An aspartate in one of the target's loops sits against the nanobody's CDR3, offering both a charged side chain and a stretch of backbone for hydrogen bonding. The target is a DUF2384 domain-containing protein from Aeromicrobium, or possibly one domain of it.

Target: MTDPTEKWRQAFRDLQARLLESGVLDLETLRSQRRDPNTAATADWARTQGSAVLVLADAAGPVYPTFQFTDTGDLRPELAPHVAVLQDAGLSPWLVWAWLTEPVALLSGDVPEQIMVTNPRRAGRAVRRYADRYRVGG

Starting nanobody: EVQLVESGGGLVQAGGSLRLFCAASGFTLSTYSVAWLRQAPGKRREWVALIYSSGNTRYADSVKDRFTISRDNAKNTVSLQMNSLKPEDTAIYFCARYRSSTNRLWGQGTQVTVSS

Computed backbone of the complex, before any changes:
Amino acid sequence: MTDPTEKWRQAFRDLQARLLESGVLDLETLRSQRRDPNTAATADWARTQGSAVLVLADAAGPVYPTFQFTDTGDLRPELAPHVAVLQDAGLSPWLVWAWLTEPVALLSGDVPEQIMVTNPRRAGRAVRRYADRYRVGG
Amino acid sequence: EVQLVESGGGLVQAGGSLRLFCAASGFTLSTYSVAWLRQAPGKRREWVALIYSSGNTRYADSVKDRFTISRDNAKNTVSLQMNSLKPEDTAIYFCARYRSSTNRLWGQGTQVTVSS
């Protein structure tokens, strides 16, 4: 008795579970990695990053996928502008996370966040193409 | 030198309970997000439960209300209490801690087998 809407909801929950496997930080964990004096400082820093930082709403407050950070809790400079492009185009944080961290057809099955290191021009074109497609048809 | 070691796995009948432990050596676990993951034969690894540095928790729908993740900072461990076990819970269970895109640590895993 699975209607199409419920099947889509289940697929989305399955996607979320796959993404969470790769790790997520809460505000206190990010504070500690960044060595900020308190969580208010970390929150202020995240606010100044604007759409360049990927944030999910959680019952316990904001949470941050780990793939976007260096070991010191700074945003990866090769990635952050593209996160901004995707979020400014209106993609939800879960979709931005999924597209950046899983194989995509626009890159012949390569993973965008990995290709940003090895082939930044190709990755940048794919990001803009996907953002444009989303604006037009969602 | 830095490692995570899982323990507490075993064979248990359906409806039973088991408690897994994840012990860290070479670093302080309390400042990390820590997850329990599991992998059944022939399936992809899946996320089961997560505990943040704050102590807040999150669970996969399939284990919610049956499993409890907790942290013991004095022992430098994270544990997973698993109640009302089902055959579908049979898997190798791993703990993982996260820092960045390239800095993730897993243990070797502990086998949980739930017989019907």
């Amino acid at each position: 008795m699975t209607d199409p809407t419920e099947k889509w909801r289940q697929a989305f929950r399955d996607l979320q579970a796959r993404l969470l496997e790769s790790g997520v930080l809460d505000l206190e964990t990010l504070r500690s990695q960044r060595r900020d004096p308190n969580t208010a400082a970390t929150a202020d820093w995240a606010r100044t990053q604007g759409s360049a930082v990927l944030v999910l709403a959680d019952a316990a407050g904001p949470v941050y996928p780990t793939f976007q950070f260096t070991d010191t809790g700074d945003l990866r400079p090769e990635l952050a502008p593209h996160v901004a492009v995707l979020q400014d185009a209106g993609l939800s944080p879960w979709l931005v996370w999924a597209w950046l961290t899983e194989p995509v057809a626009l890159l012949s099955g390569d993973v965008p966040e990995q290709i940003m290191v090895t082939n930044p021009r190709r990755a940048g074109r794919a990001v803009r193409r996907y953002a444009d497609r989303y604006r037009v048809g969602g | 030198e830095v490692q995570l070691v899982e323990s507490g796995g075993g064979l248990v009948q359906a409806g039973g309970s088991l408690r897994l432990f994840c012990a860290a050596s070479g670093f302080t676990l309390s400042t990390y997000s820590v997850a329990w993951l599991r992998q059944a034969p022939g399936k992809r690894r899946e996320w089961v439960a997560l505990i943040y540095s704050s102590g807040n928790t999150r669970y996969a729908d399939s284990v919610k209300d049956r499993f409890t993740i907790s942290r013991d900072n004095a022992k430098n461990t994270v544990s997973l209490q698993m109640n009302s076990l089902k055959p579908e819970d049979t898997a190798i269970y791993f703990c993982a801690r996260y820092r960045s895109s390239t800095n993730r640590l897993w243990g070797q895993g502990t086998q949980v087998t739930v017989s019907s």

Residues are numbered sequentially along each chain, not by an antibody scheme. Every structure and binding effect described here is a computed prediction, not a measurement.

That aspartate is the target's D71. Nearby, CDR1 and CDR2 face the target's V24 to T29, while the framework meets the helix bearing L20 and E21. All replacements are in the nanobody, and each mutant is made from and compared with the baseline, the best design so far.

## Y52R in CDR2

Y52R is predicted to weaken binding greatly. The baseline tyrosine lies against the target's V24, L25, D26 and V63, a mostly nonpolar patch, and the mutant has no reliable docked structure. Although arginine could in principle pair with D26, it is probably a poor substitute for a flat ring on this surface.

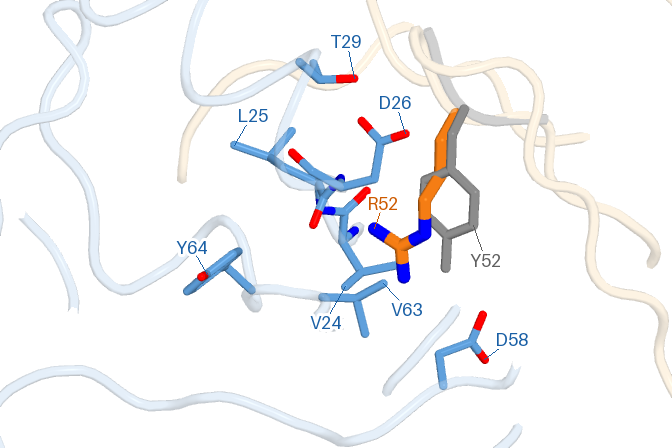
Y52R laid onto the baseline pose near target V24, L25, D26 and V63, with the old side chain gray, the new one orange and target residues blue. These views use one predicted model apiece and draw its polar contacts as dashes; a bond that most other predictions lack is treated as absent in the text.

## Y98I in CDR3

With Y98I, the nanobody is predicted to bind far more weakly. Y98 rests on target residues E21 to G23 and hydrogen-bonds to the backbone of E21. Isoleucine has neither the reach nor the hydroxyl, which may be why no convincing complex emerges.

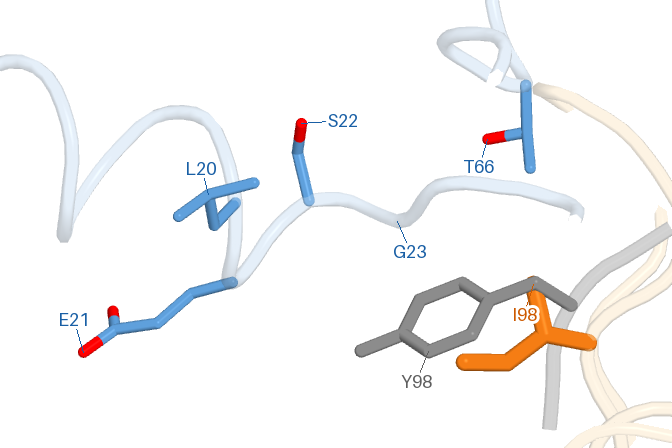
Y98I with target E21, S22 and G23.

## Y52H+S100G in CDR2 and CDR3

Y52H+S100G is predicted to weaken binding sharply. Histidine offers the target's V24 and L25 a smaller, more polar ring, while glycine removes a serine that touches T70 and hydrogen-bonds to D71. The mutant cannot be placed with confidence, and either replacement could be responsible.

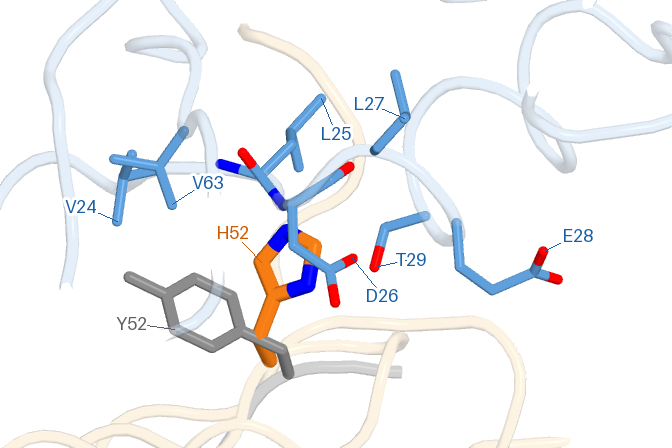
Y52H laid onto the baseline pose near target V24, L25, D26 and V63.

## S100R in CDR3

S100R is predicted to bind much more weakly. Arginine looks like a natural partner for the target's D71, but the serine already hydrogen-bonds to it at close range. No dependable pose results, perhaps because the long side chain does not fit there.

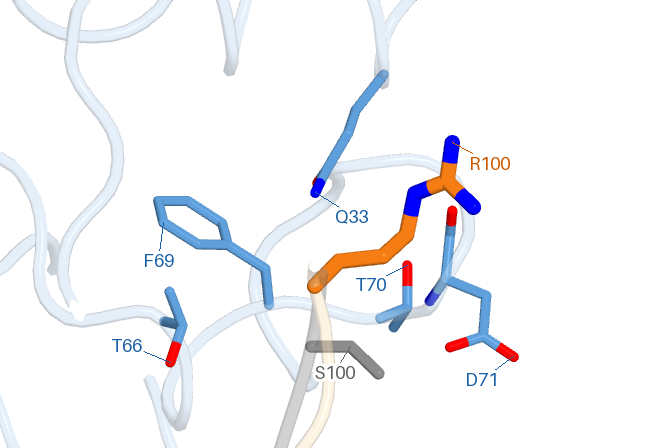
S100R with target F69, T70 and D71.

## S53R in CDR2

S53R leaves predicted binding essentially unchanged. The arginine keeps the serine's backbone hydrogen bond to the target's T29, reaches S32 and forms a salt bridge with E28. However, it also approaches the target's positively charged R31, and the nanobody's W47 and R58 lose packing against E21 and L20, respectively. Gains and losses may cancel, and the baseline keeps its serine.

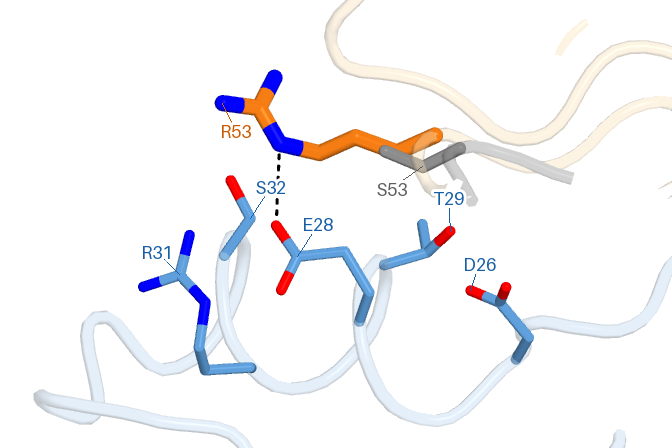
S53R with target E28, T29, R31 and S32.

## S33I in CDR1

A large weakening of binding is predicted for S33I. The serine hydrogen-bonds to the backbone of the target's V24, something an isoleucine side chain cannot do. With no trustworthy pose to inspect, the lost hydroxyl and the added bulk are both plausible causes.

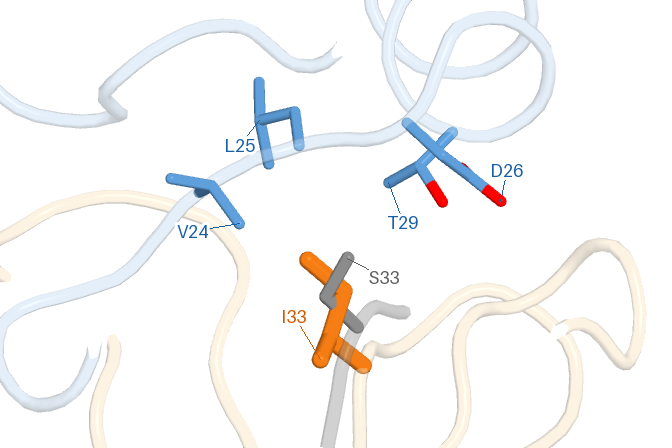
S33I with target V24, L25, D26 and T29.

## R99G in CDR3

R99G is predicted to strengthen binding and becomes the baseline. The arginine packs against the target's Q33 and D71 and hydrogen-bonds to the D71 backbone, whereas glycine only grazes L25, Q33 and T66.

The gains appear at other positions. The nanobody's Y32 now packs on Q33, and the backbones of T31 and S100 hydrogen-bond to it, although some packing on target S22, A60 and T70 is lost. Removing the long side chain seems to let CDR1 and CDR3 close around Q33, so a residue with good contacts of its own may still obstruct its neighbours.

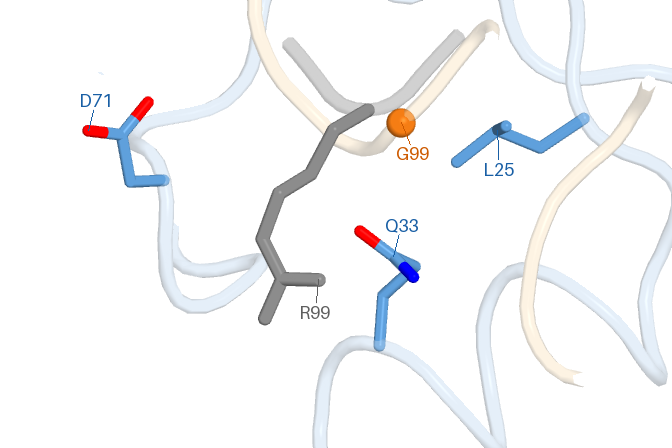
R99G with target L25, Q33 and D71.

## T31D in CDR1

Adding T31D gives a mutant predicted to bind more tightly, and it is carried forward with R99G. Like the threonine, the aspartate packs on the target's S32 and makes a backbone hydrogen bond to Q33. It adds a backbone hydrogen bond to S32, while the nanobody's S53 gains contact with E28. No salt bridge appears, so the benefit may come from better seating along this helix.

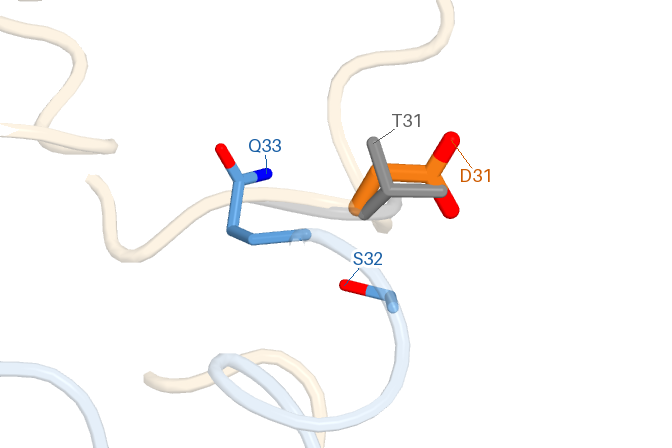
T31D with target S32 and Q33.

## S100R on the updated baseline

In this background, S100R is predicted to weaken binding severely. The serine touches the target's F69 and hydrogen-bonds to the backbone of T70 and D71. Arginine gives up F69 and T70, extends over Q33 and D71 to G73, and makes hydrogen bonds to Q33 and the D71 backbone. It forms no salt bridge with D71 and comes near the target's R35. Repulsion and a poorer fit probably outweigh the new contacts.

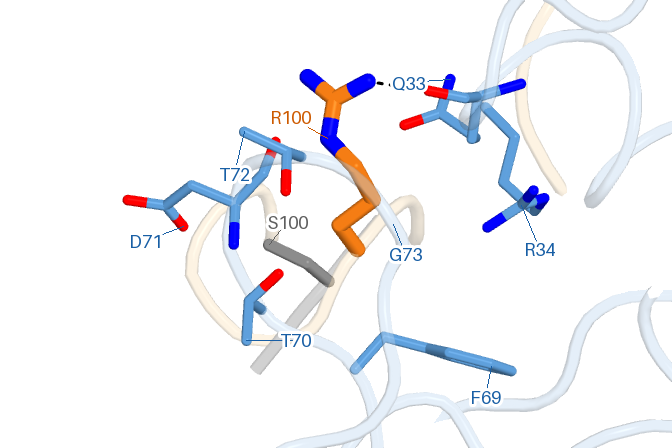
S100R with target Q33 and the loop from F69 to G73.

## R58Y in CDR2

R58Y is predicted to bind far more weakly. The nanobody's arginine lies along the target's L20, A59 and A60 and forms a salt bridge with the target's D58. Tyrosine could supply packing but not the charge, and the mutant finds no reliable pose.

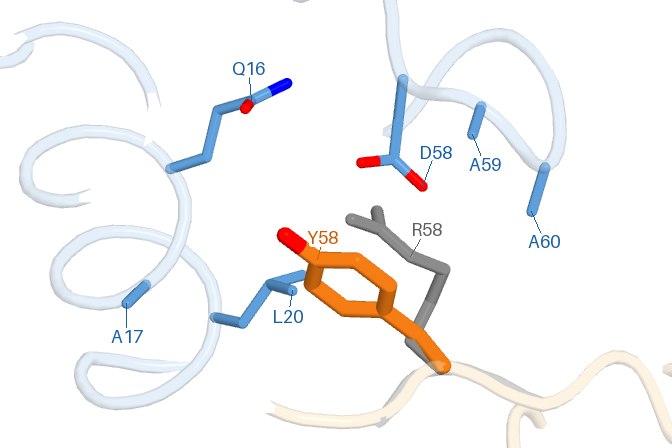
R58Y laid onto the baseline pose near target L20, D58, A59 and A60.

## S33I on the updated baseline

Combined with R99G+T31D, S33I is again predicted to weaken binding greatly. The baseline serine still hydrogen-bonds to the target's V24 backbone, and the mutant's placement is again uncertain. The changes around target Q33 apparently make this spot no more hospitable to isoleucine.

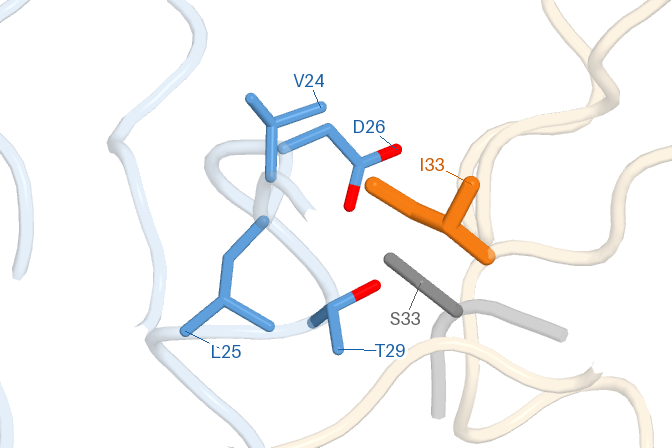
S33I with target V24, L25, D26 and T29.

## Y32S+S54A in CDR1 and CDR2

The pair Y32S+S54A is predicted to bind much more weakly. At nanobody position 32, a ring resting on the target's Q33 gives way to a serine that scarcely reaches T29. At position 54, alanine loses the side-chain hydrogen bond to D26 and the contact with E28, bonding to D26 through its backbone instead.

The nanobody's D31 also loses its bond to Q33, and Y52 leaves L25 while gaining target D58 and A60. Both loops seem to settle differently, but the two replacements cannot be judged separately.

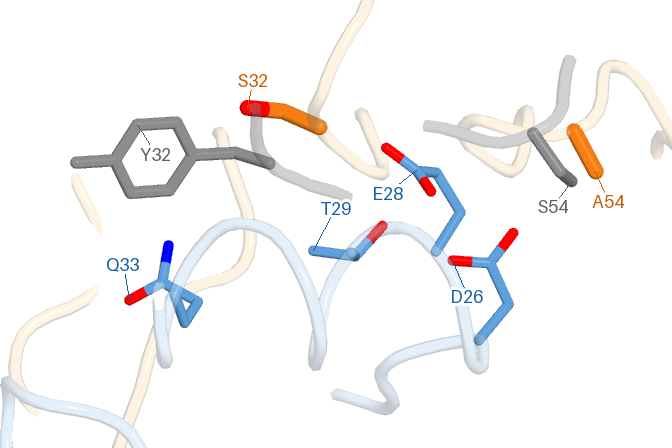
Y32S+S54A with target D26, E28, T29 and Q33.

## R58F in CDR2

For R58F, the prediction is a steep loss of binding strength. Phenylalanine might suit the target's L20, but it cannot replace the salt bridge to D58, and no credible complex is obtained. As with tyrosine, a ring appears not to make up for the charge.

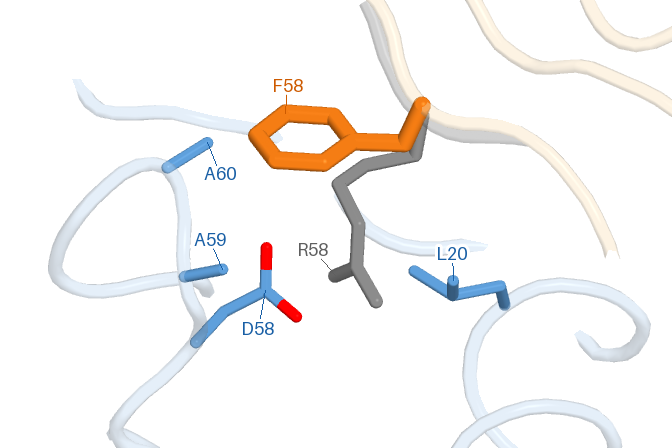
R58F laid onto the baseline pose near target L20, D58, A59 and A60.

## S33T+T102Y in CDR1 and CDR3

S33T+T102Y is predicted to strengthen binding, and both replacements join the baseline. T33 preserves the hydrogen bond to the target's V24 backbone. Threonine is branched like isoleucine, so branching alone seems unlikely to explain the S33I results; the missing hydroxyl or greater size is more plausible.

At position 102, tyrosine trades threonine's hydrogen bond to D71 for packing on the target's F67 and a hydrogen bond to E113. The nanobody's L50 also gains contact with L20, and S101 with T66 and D71. The tyrosine's new contacts are suggestive, but neither replacement is tested alone.

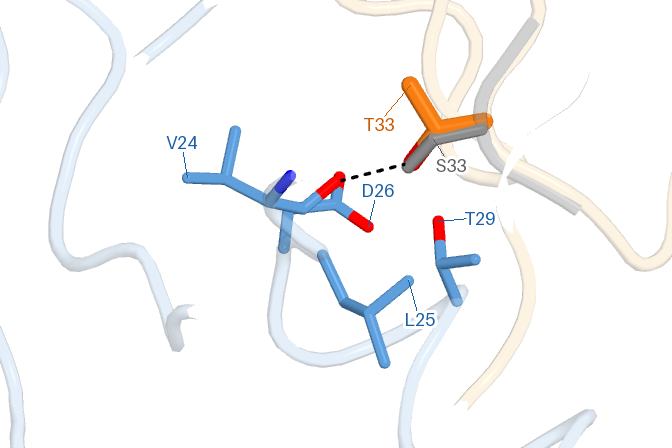
S33T with target V24, L25, D26 and T29.

## R58V+G99F in CDR2 and CDR3

R58V+G99F is predicted to weaken binding drastically. Valine removes the salt bridge to the target's D58, while phenylalanine puts bulk back where glycine lies lightly against L25, Q33 and T66. Either could account for the lack of a dependable pose.

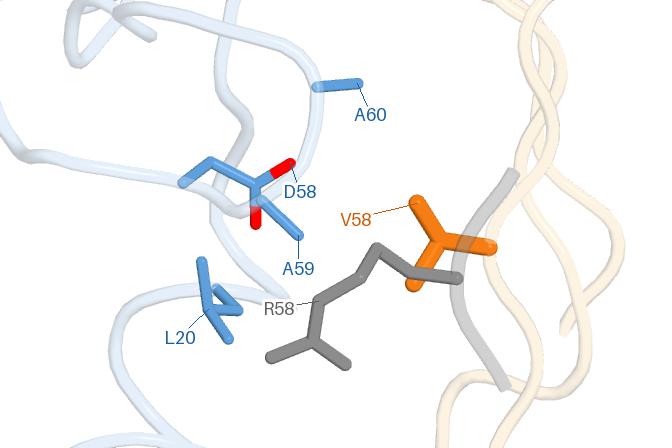
R58V with target L20, D58, A59 and A60.

## R58K+Y98L in CDR2 and CDR3

The R58K+Y98L mutant is predicted to bind far more weakly. Lysine keeps a positive charge for the target's D58 but lacks arginine's broad, flat end. Leucine, like isoleucine earlier, cannot reproduce tyrosine's hydrogen bond to the E21 backbone. The docking is unreliable, and since Y98L might explain that by itself, whether lysine can serve remains open.

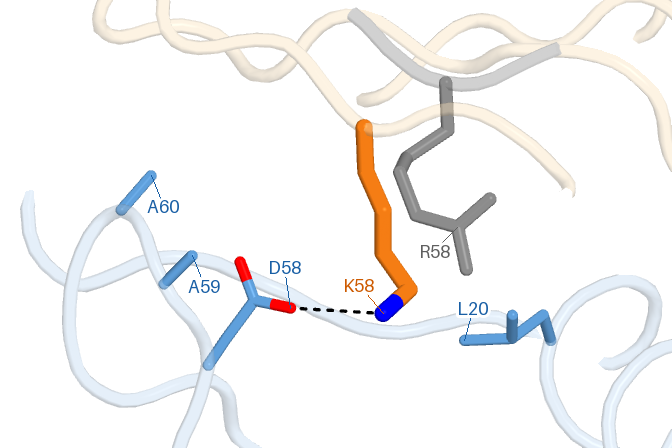
R58K with target L20, D58, A59 and A60.

## S54Y+S101R in CDR2 and CDR3

Much weaker binding is predicted for S54Y+S101R. The nanobody's S54 hydrogen-bonds to the target's D26, and S101 nestles against T70 while bonding to T66, D71 and the F69 backbone. Large side chains could crowd either site, but without a confident structure or single replacements, the cause stays unresolved.

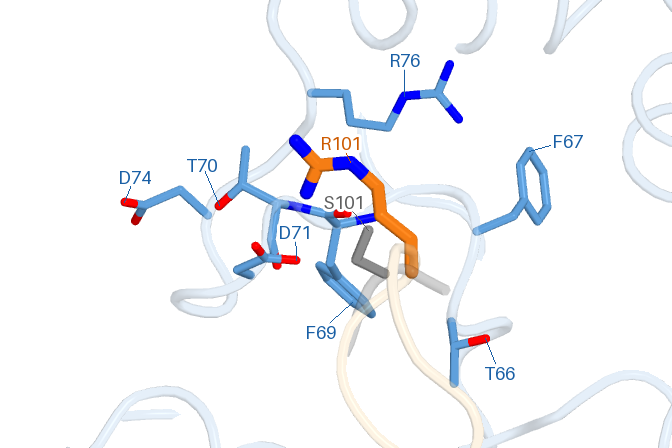
S101R laid onto the baseline pose near target T66, F69, T70 and D71.

## R58L in CDR2

R58L is predicted to weaken binding greatly. The leucine hardly reaches the target's D58 and loses arginine's packing on L20, A59 and A60. The whole nanobody shifts, breaking the salt bridge from its D61 to R13, along with the contacts of L50 with L20 and D31 with S32. This suggests that R58 helps hold the overall orientation.

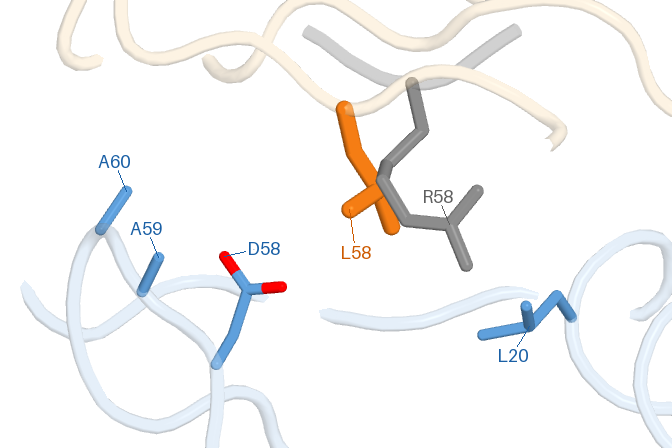
R58L with target L20, D58, A59 and A60.

## The resulting design

The best design carries T31D+S33T+R99G+T102Y. It is predicted to bind far more tightly than the starting nanobody, with a confidently modelled interface.

Final nanobody: EVQLVESGGGLVQAGGSLRLFCAASGFTLSDYTVAWLRQAPGKRREWVALIYSSGNTRYADSVKDRFTISRDNAKNTVSLQMNSLKPEDTAIYFCARYGSSYNRLWGQGTQVTVSS

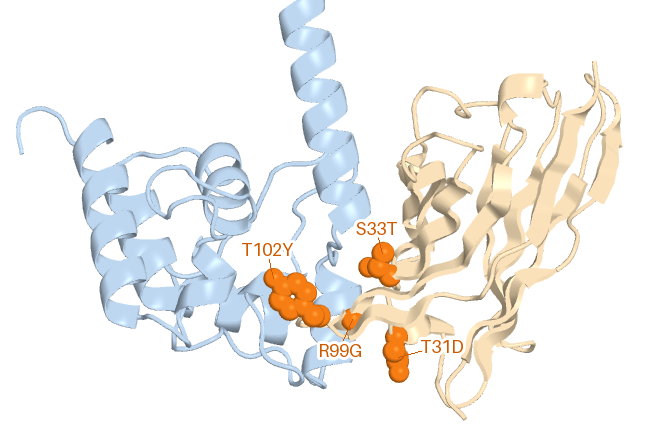
The whole final complex, with the target pale blue, the nanobody pale orange and side chains that differ from the start as orange spheres.

## What this target wants

The predictions favor an arginine at nanobody position 58, long enough to lie along the target's L20 and charged to pair with D58. They favor tyrosine at 52 over the V24 to D26 loop, and at 98, where it covers E21 to G23 and bonds to the backbone. The nanobody's W47, L50 and D61 support these contacts along the helix from R13 to E21, though they go untested.

Small side chains are favored at the close approaches: serine or threonine at 33 for the target's V24 backbone, glycine at 99, and serine at 100 beside D71. Aspartate at 31 suits the target's S32 and Q33. Y32, S54, S101 and Y102 make useful-looking contacts, but the evidence for them comes only from paired replacements.

The predictions argue against uncharged residues at 58, isoleucine at 33 or 98, and arginine at 52 or 100. Despite the site's many acidic residues, no added arginine improves predicted binding, and removing the one at 99 does.